The binder covers a patch of helices and neighbouring loops on its target, a STAS domain-containing protein from an unclassified Amycolatopsis. This surface mixes exposed hydrophobic side chains with arginines and an acidic stretch of loop. The binder is an antibody Fv, with VH and VL each numbered sequentially rather than by an antibody scheme.

Target sequence: MPSHENASAGSSADDSLVVARRHIDGVTVLTVTGEVDLLTVADFTAALGSVPPGPLALDLTGVTFLDSSGINAILRASGKVEAAGDRLLVIADIADETDTVGRPLRLSGADELLTFAPSVTAALARLR

Starting binder: VH: EVKLHQSGAELVNPGASVKISCKAPGYDFGDSFIEWVKQRPGHGLEWIGEIIPLLDKSNYNEKFKDKATFTADTSSNTAYMQLSSLTSDDSAVYYCAKEAFAYWGQGTTVTVSS VL: DIELTQSPSSMYASLGERVTITCKASQDISRFLNWFQQKPGKSPKTLIYHASKLLDGVPSRFSGSGSGQDYSLIISSLEFEDMGIYYCLQGFDTPFTFGGGTKLELK

All structures here are modelled, so every effect on binding is a prediction, not a measurement. Binder residues are marked VH or VL, and unmarked residues belong to the target. Each step makes one or more swaps in the reference, the best design so far.

## Step 1: VH Phe33Tyr and VL Phe92Tyr

Q: VH Phe33 lies against Ser68, Ile71, Asn72 and Ser108, and VL Phe92 against Arg103. With tyrosine at both positions, does the variant retain less affinity than the starting design?

A: Yes, it is predicted to retain less, and the reference stays. The model cannot place this variant reliably. Each ring gains a hydroxyl that needs room and a polar partner, but this step cannot tell which swap is responsible.

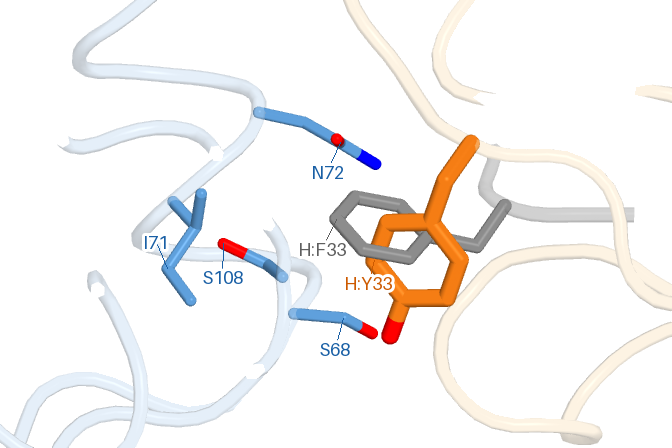
VH Phe33Tyr beside Ser68, Ile71, Asn72 and Ser108, with the old side chain gray, the new one orange and target residues blue. Only one of the repeated predictions is pictured each time, with dashes for its possible hydrogen bonds; the discussion ignores those that don't recur across predictions.

## Step 2: VL Phe92Tyr

Q: VL Phe92, in CDR-L3, rests on Arg103. Can I order VL Phe92Tyr alone without worrying about losing binding?

A: Yes, predicted binding improves, and this variant becomes the reference. VL Tyr92 still rests on Arg103 and adds a backbone hydrogen bond to it. A more polar ring plausibly suits this charged neighbour. The result also points to VH Phe33Tyr as the liability in step 1.

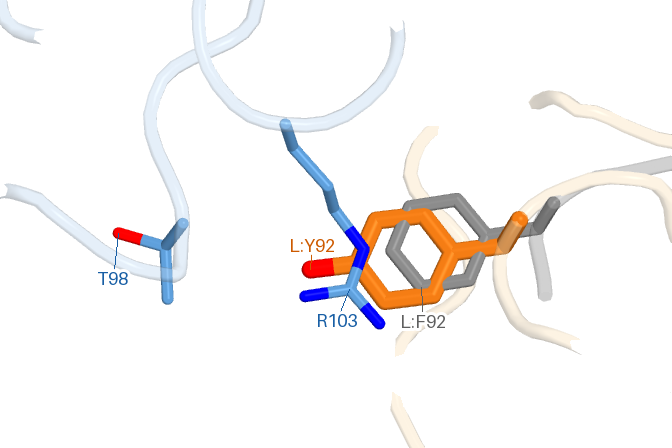
VL Phe92Tyr with Thr98 and Arg103.

## Step 3: VH Phe33Ser

Q: The CDR-H1 ring of VH Phe33 spans Ser68, Ile71, Asn72 and Ser108. Relative to the reference, is VH Phe33Ser a tighter or a looser binder?

A: Much looser, by prediction, and the swap is dropped. No dependable pose emerges. Serine is probably too small to cover this surface. Since tyrosine also appears unwelcome, the site seems to want a large ring without a polar tip.

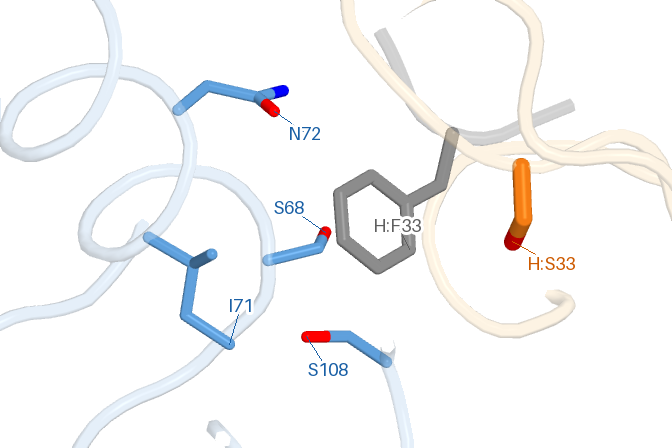
VH Phe33Ser with Ser68, Ile71, Asn72 and Ser108.

## Step 4: VL His50Tyr

Q: VL His50, in CDR-L2, sits against Glu35 and Phe65. Would VL His50Tyr likely compromise the binder's hold?

A: Yes, the predicted hold is far weaker, so the histidine stays. The variant's placement is uncertain. Tyrosine may be too long for a spot where a compact polar ring can meet both an acid and an aromatic side chain.

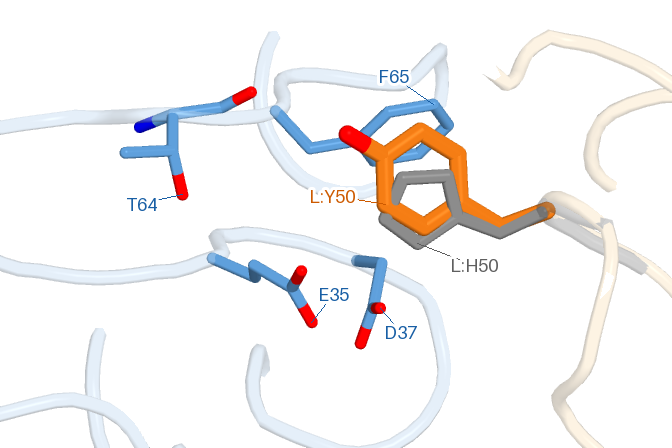
VL His50Tyr overlaid on the earlier pose, near Glu35, Asp37, Thr64 and Phe65.

## Step 5: VH Ser32His and VH Phe33Tyr

Q: VH Ser32 only grazes Asn72, while VH Phe33 covers it along with Ser68, Ile71 and Ser108. Which direction does binding move with VH Ser32His plus VH Phe33Tyr?

A: Sharply downward in the prediction, and neither swap is kept. The model finds no convincing arrangement. This fits the earlier suspicion of VH Tyr33, though the bulkier histidine could also crowd the loop.

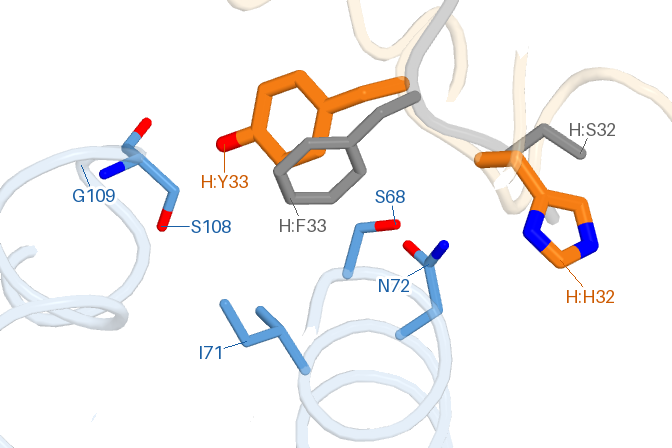
VH Ser32His and VH Phe33Tyr overlaid on the earlier pose, near Ser68, Ile71, Asn72 and Ser108.

## Step 6: VH Gly30Tyr and VL Asp93Ile

Q: VH Gly30 just brushes Arg76, and VL Asp93 lies against Arg103 in a salt bridge. Does a variant with VH Gly30Tyr and VL Asp93Ile retain less affinity?

A: Yes, far less is predicted, and the reference stands. There is no trustworthy pose to inspect. Isoleucine cannot pair with arginine's charge, and replacing glycine with a large ring may strain CDR-H1. Either could explain the loss.

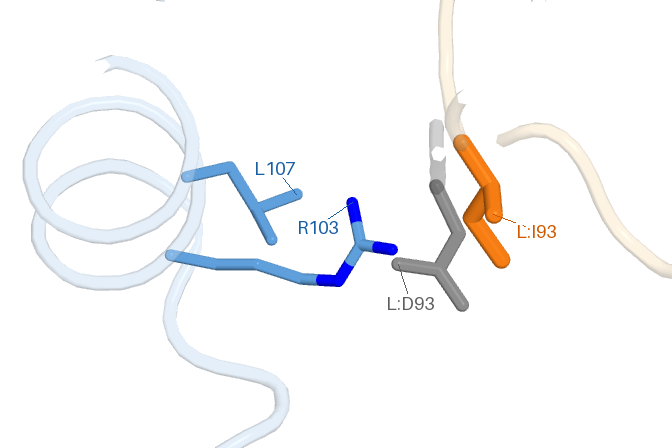
VL Asp93Ile with Arg103 and Leu107.

## Step 7: VH Asp31Glu and VL Tyr92Glu

Q: VH Asp31 makes a backbone hydrogen bond to Asn72 and a salt bridge with Arg76. VL Tyr92 packs and hydrogen-bonds with Arg103. Can I order VH Asp31Glu with VL Tyr92Glu without risking binding?

A: No, binding is expected to drop steeply, so both are set aside. The complex is not modelled with confidence. Although acids complement arginines, the longer VH side chain may misplace its charge, and the VL swap gives up a ring's packing surface. Their effects cannot be separated here.

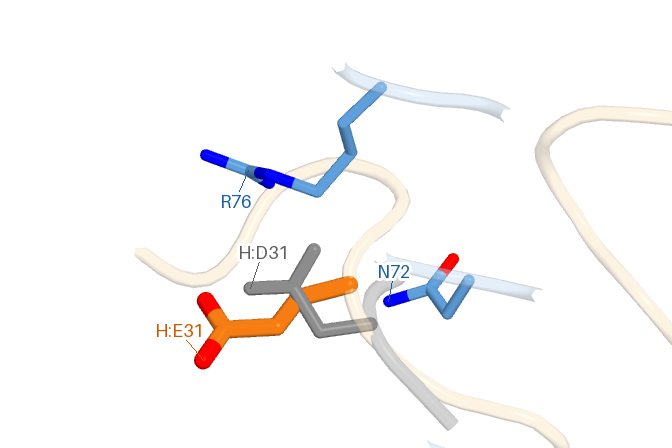
VH Asp31Glu with Asn72 and Arg76.

## Step 8: VH Asp31Glu and VH Asn59Asp

Q: VH Asp31 engages Asn72 and Arg76, and VH Asn59 hydrogen-bonds to the backbone of Ser108. Is VH Asp31Glu with VH Asn59Asp tighter or looser than the reference?

A: Far looser in the model, and neither is carried forward. The pose is again unresolved. Aspartate lacks asparagine's amide donor, which would matter if the partner is a backbone carbonyl. VH Asp31Glu is shared with the previous loss, making it suspect, but it is never tested alone.

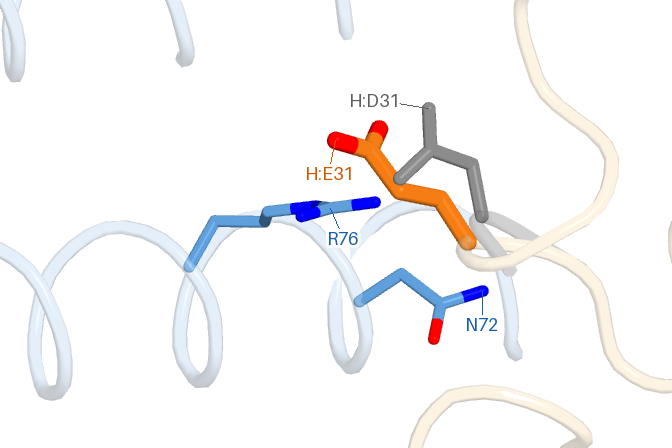
VH Asp31Glu overlaid on the earlier pose, beside Asn72 and Arg76.

## Step 9: VH Phe29Leu and VH Glu99Leu

Q: VH Phe29 has no lasting target contact, and VH Glu99, in CDR-H3, leans on Leu38. Would VH Phe29Leu with VH Glu99Leu likely compromise the hold?

A: Unlikely; the predicted hold tightens greatly, and this becomes the reference. VH Leu99 lies on Leu38, while VH Leu29 still makes no steady contact. VH Gly30 gains backbone hydrogen bonds to Asn72 and Arg76, VL Phe32 reaches Leu66, and VH Leu55 leaves Gly109.

Leucine probably suits Leu38 better than a charge that is costly to bury. VH Leu29 might also help by resettling CDR-H1, so the credit belongs to the pair.

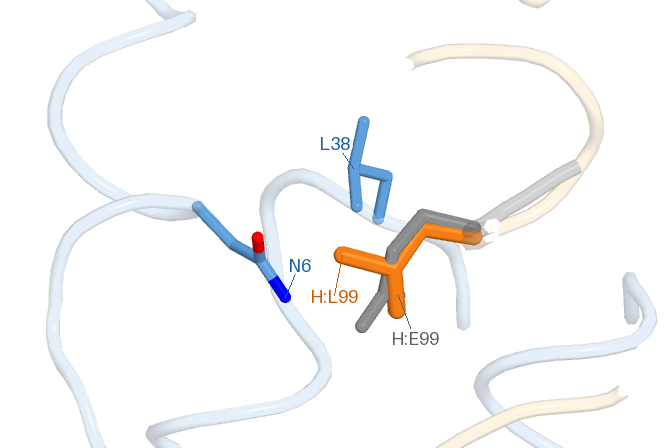
VH Glu99Leu with Asn6 and Leu38, the old binder overlaid on the new pose.

## Step 10: VL Arg31Trp

Q: VL Arg31, in CDR-L1, makes only glancing contact with Phe65. Which direction does binding move with VL Arg31Trp?

A: Downward, as computed, so the arginine remains. Tryptophan engages Phe65 no better, while VL Phe32 loses its packing with Asp67 and VL Lys53 its packing with Asp37. The large ring may disturb its neighbours without finding a surface of its own.

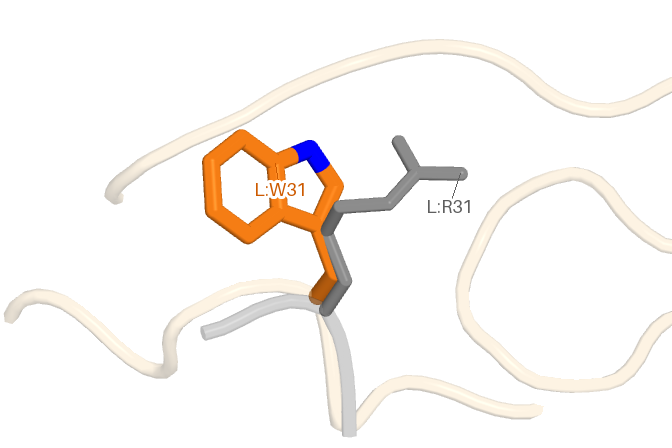
VL Arg31Trp, with no target residue close enough to be drawn.

## Step 11: VL Asp56Pro

Q: VL Asp56, in CDR-L2, has no consistent partner on the target. Does the VL Asp56Pro variant retain less affinity?

A: Yes, it is predicted to retain much less, and it is discarded. Proline does reach Leu39, but VH Leu99 comes off Leu38, and VL Phe32 off Leu66 and Asp67. Its rigid backbone may shift the binder, trading established packing for a contact at the edge.

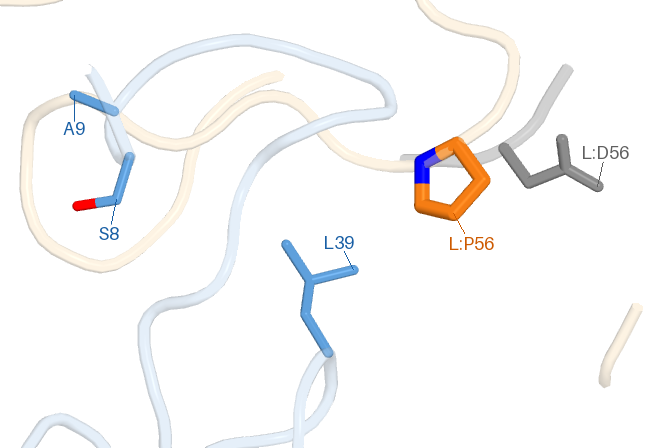
VL Asp56Pro with Ser8, Ala9 and Leu39.

## Step 12: VL Leu54Phe

Q: VL Leu54, in the same loop, does not steadily touch the target. Can I order VL Leu54Phe without fear of losing binding?

A: Yes, predicted binding holds about steady, though without a gain the reference is unchanged. The phenylalanine finds no stable partner either. The packing contacts lost in step 10 disappear here too, so they do not by themselves explain that earlier drop.

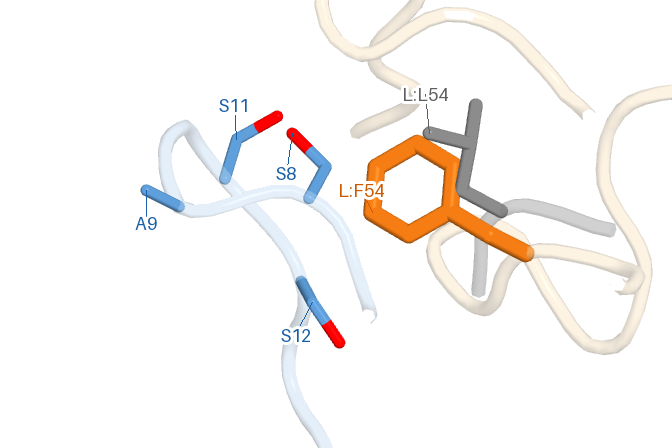
VL Leu54Phe with Ser8, Ala9, Ser11 and Ser12.

## Step 13: VH Leu55Asp

Q: VH Leu55, in CDR-H2, nestles against Leu75, Ala110 and Leu113. Is VH Leu55Asp a tighter or a looser binder?

A: It is predicted to be much looser, so the leucine is kept. The model cannot settle on a pose. Aspartate would probably shed water on entering this hydrophobic patch without finding a compensating charge.

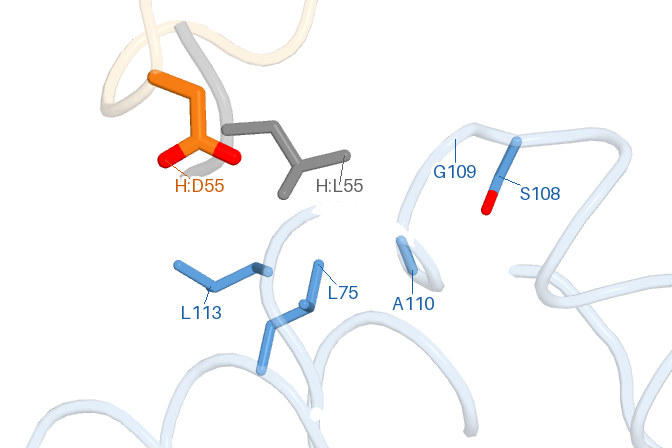
VH Leu55Asp overlaid on the earlier pose, near Leu75, Ala110 and Leu113.

## Step 14: VL Thr94Tyr

Q: VL Thr94, in CDR-L3, touches Leu107. Would VL Thr94Tyr likely compromise the hold?

A: Unlikely; the modelled hold tightens, and the variant becomes the reference. VL Tyr94 lies against Leu107, while VL Phe96 no longer does. The broad ring may cover the leucine better than threonine can, taking over from its neighbour.

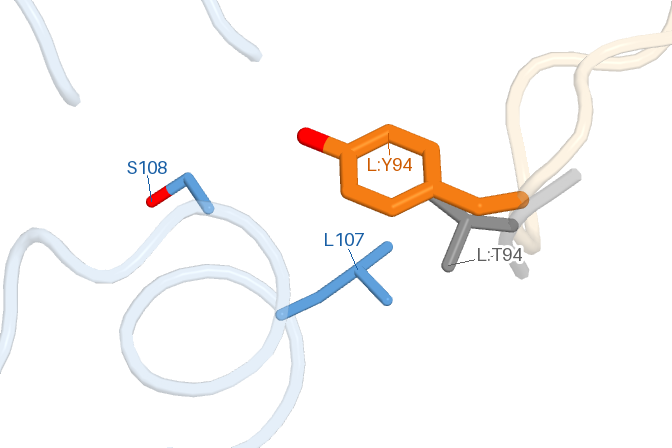
VL Thr94Tyr with Leu107 and Ser108.

## What this target wants

The best design carries VH Phe29Leu, VH Glu99Leu, VL Phe92Tyr and VL Thr94Tyr. It is predicted to bind far better than the start, with a confidently modelled interface.

Final binder: VH: EVKLHQSGAELVNPGASVKISCKAPGYDLGDSFIEWVKQRPGHGLEWIGEIIPLLDKSNYNEKFKDKATFTADTSSNTAYMQLSSLTSDDSAVYYCAKLAFAYWGQGTTVTVSS VL: DIELTQSPSSMYASLGERVTITCKASQDISRFLNWFQQKPGKSPKTLIYHASKLLDGVPSRFSGSGSGQDYSLIISSLEFEDMGIYYCLQGYDYPFTFGGGTKLELK

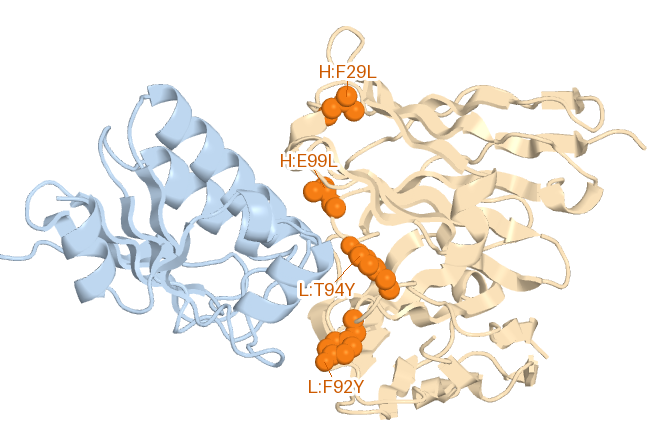
The whole final complex, with the target pale blue, the binder pale orange and the changed side chains as orange spheres.

The predictions favor hydrophobic cover for the target's exposed nonpolar residues. That means VH Phe33 over Ile71 and its neighbours, VH Leu55 against Leu75, Ala110 and Leu113, and VL Tyr94 on Leu107. VH Leu99 on Leu38 fits the pattern, though it is only tested together with VH Leu29. VL Phe32 adds packing along Phe65, Leu66 and Asp67.

Around these, the favored design matches charges and hydrogen bonds. VH Asp28 and VH Asp31 pair with Arg76, the VH Gly30 backbone bonds to Asn72 and Arg76, and VH Asn59 reaches the Ser108 backbone. VL Tyr92 and VL Asp93 hold Arg103, while VL His50 and VL Lys53 face Glu35 and Asp37. Several of these roles rest on modelled contacts rather than isolated swaps.

The predictions argue against shrinking VH Phe33 or giving it a hydroxyl, putting an acid at VH 55, enlarging VL His50, and placing tryptophan at VL 31 or proline at VL 56. Lengthening VH Asp31 and removing the charge of VL Asp93 also look risky, although both are seen only alongside other swaps.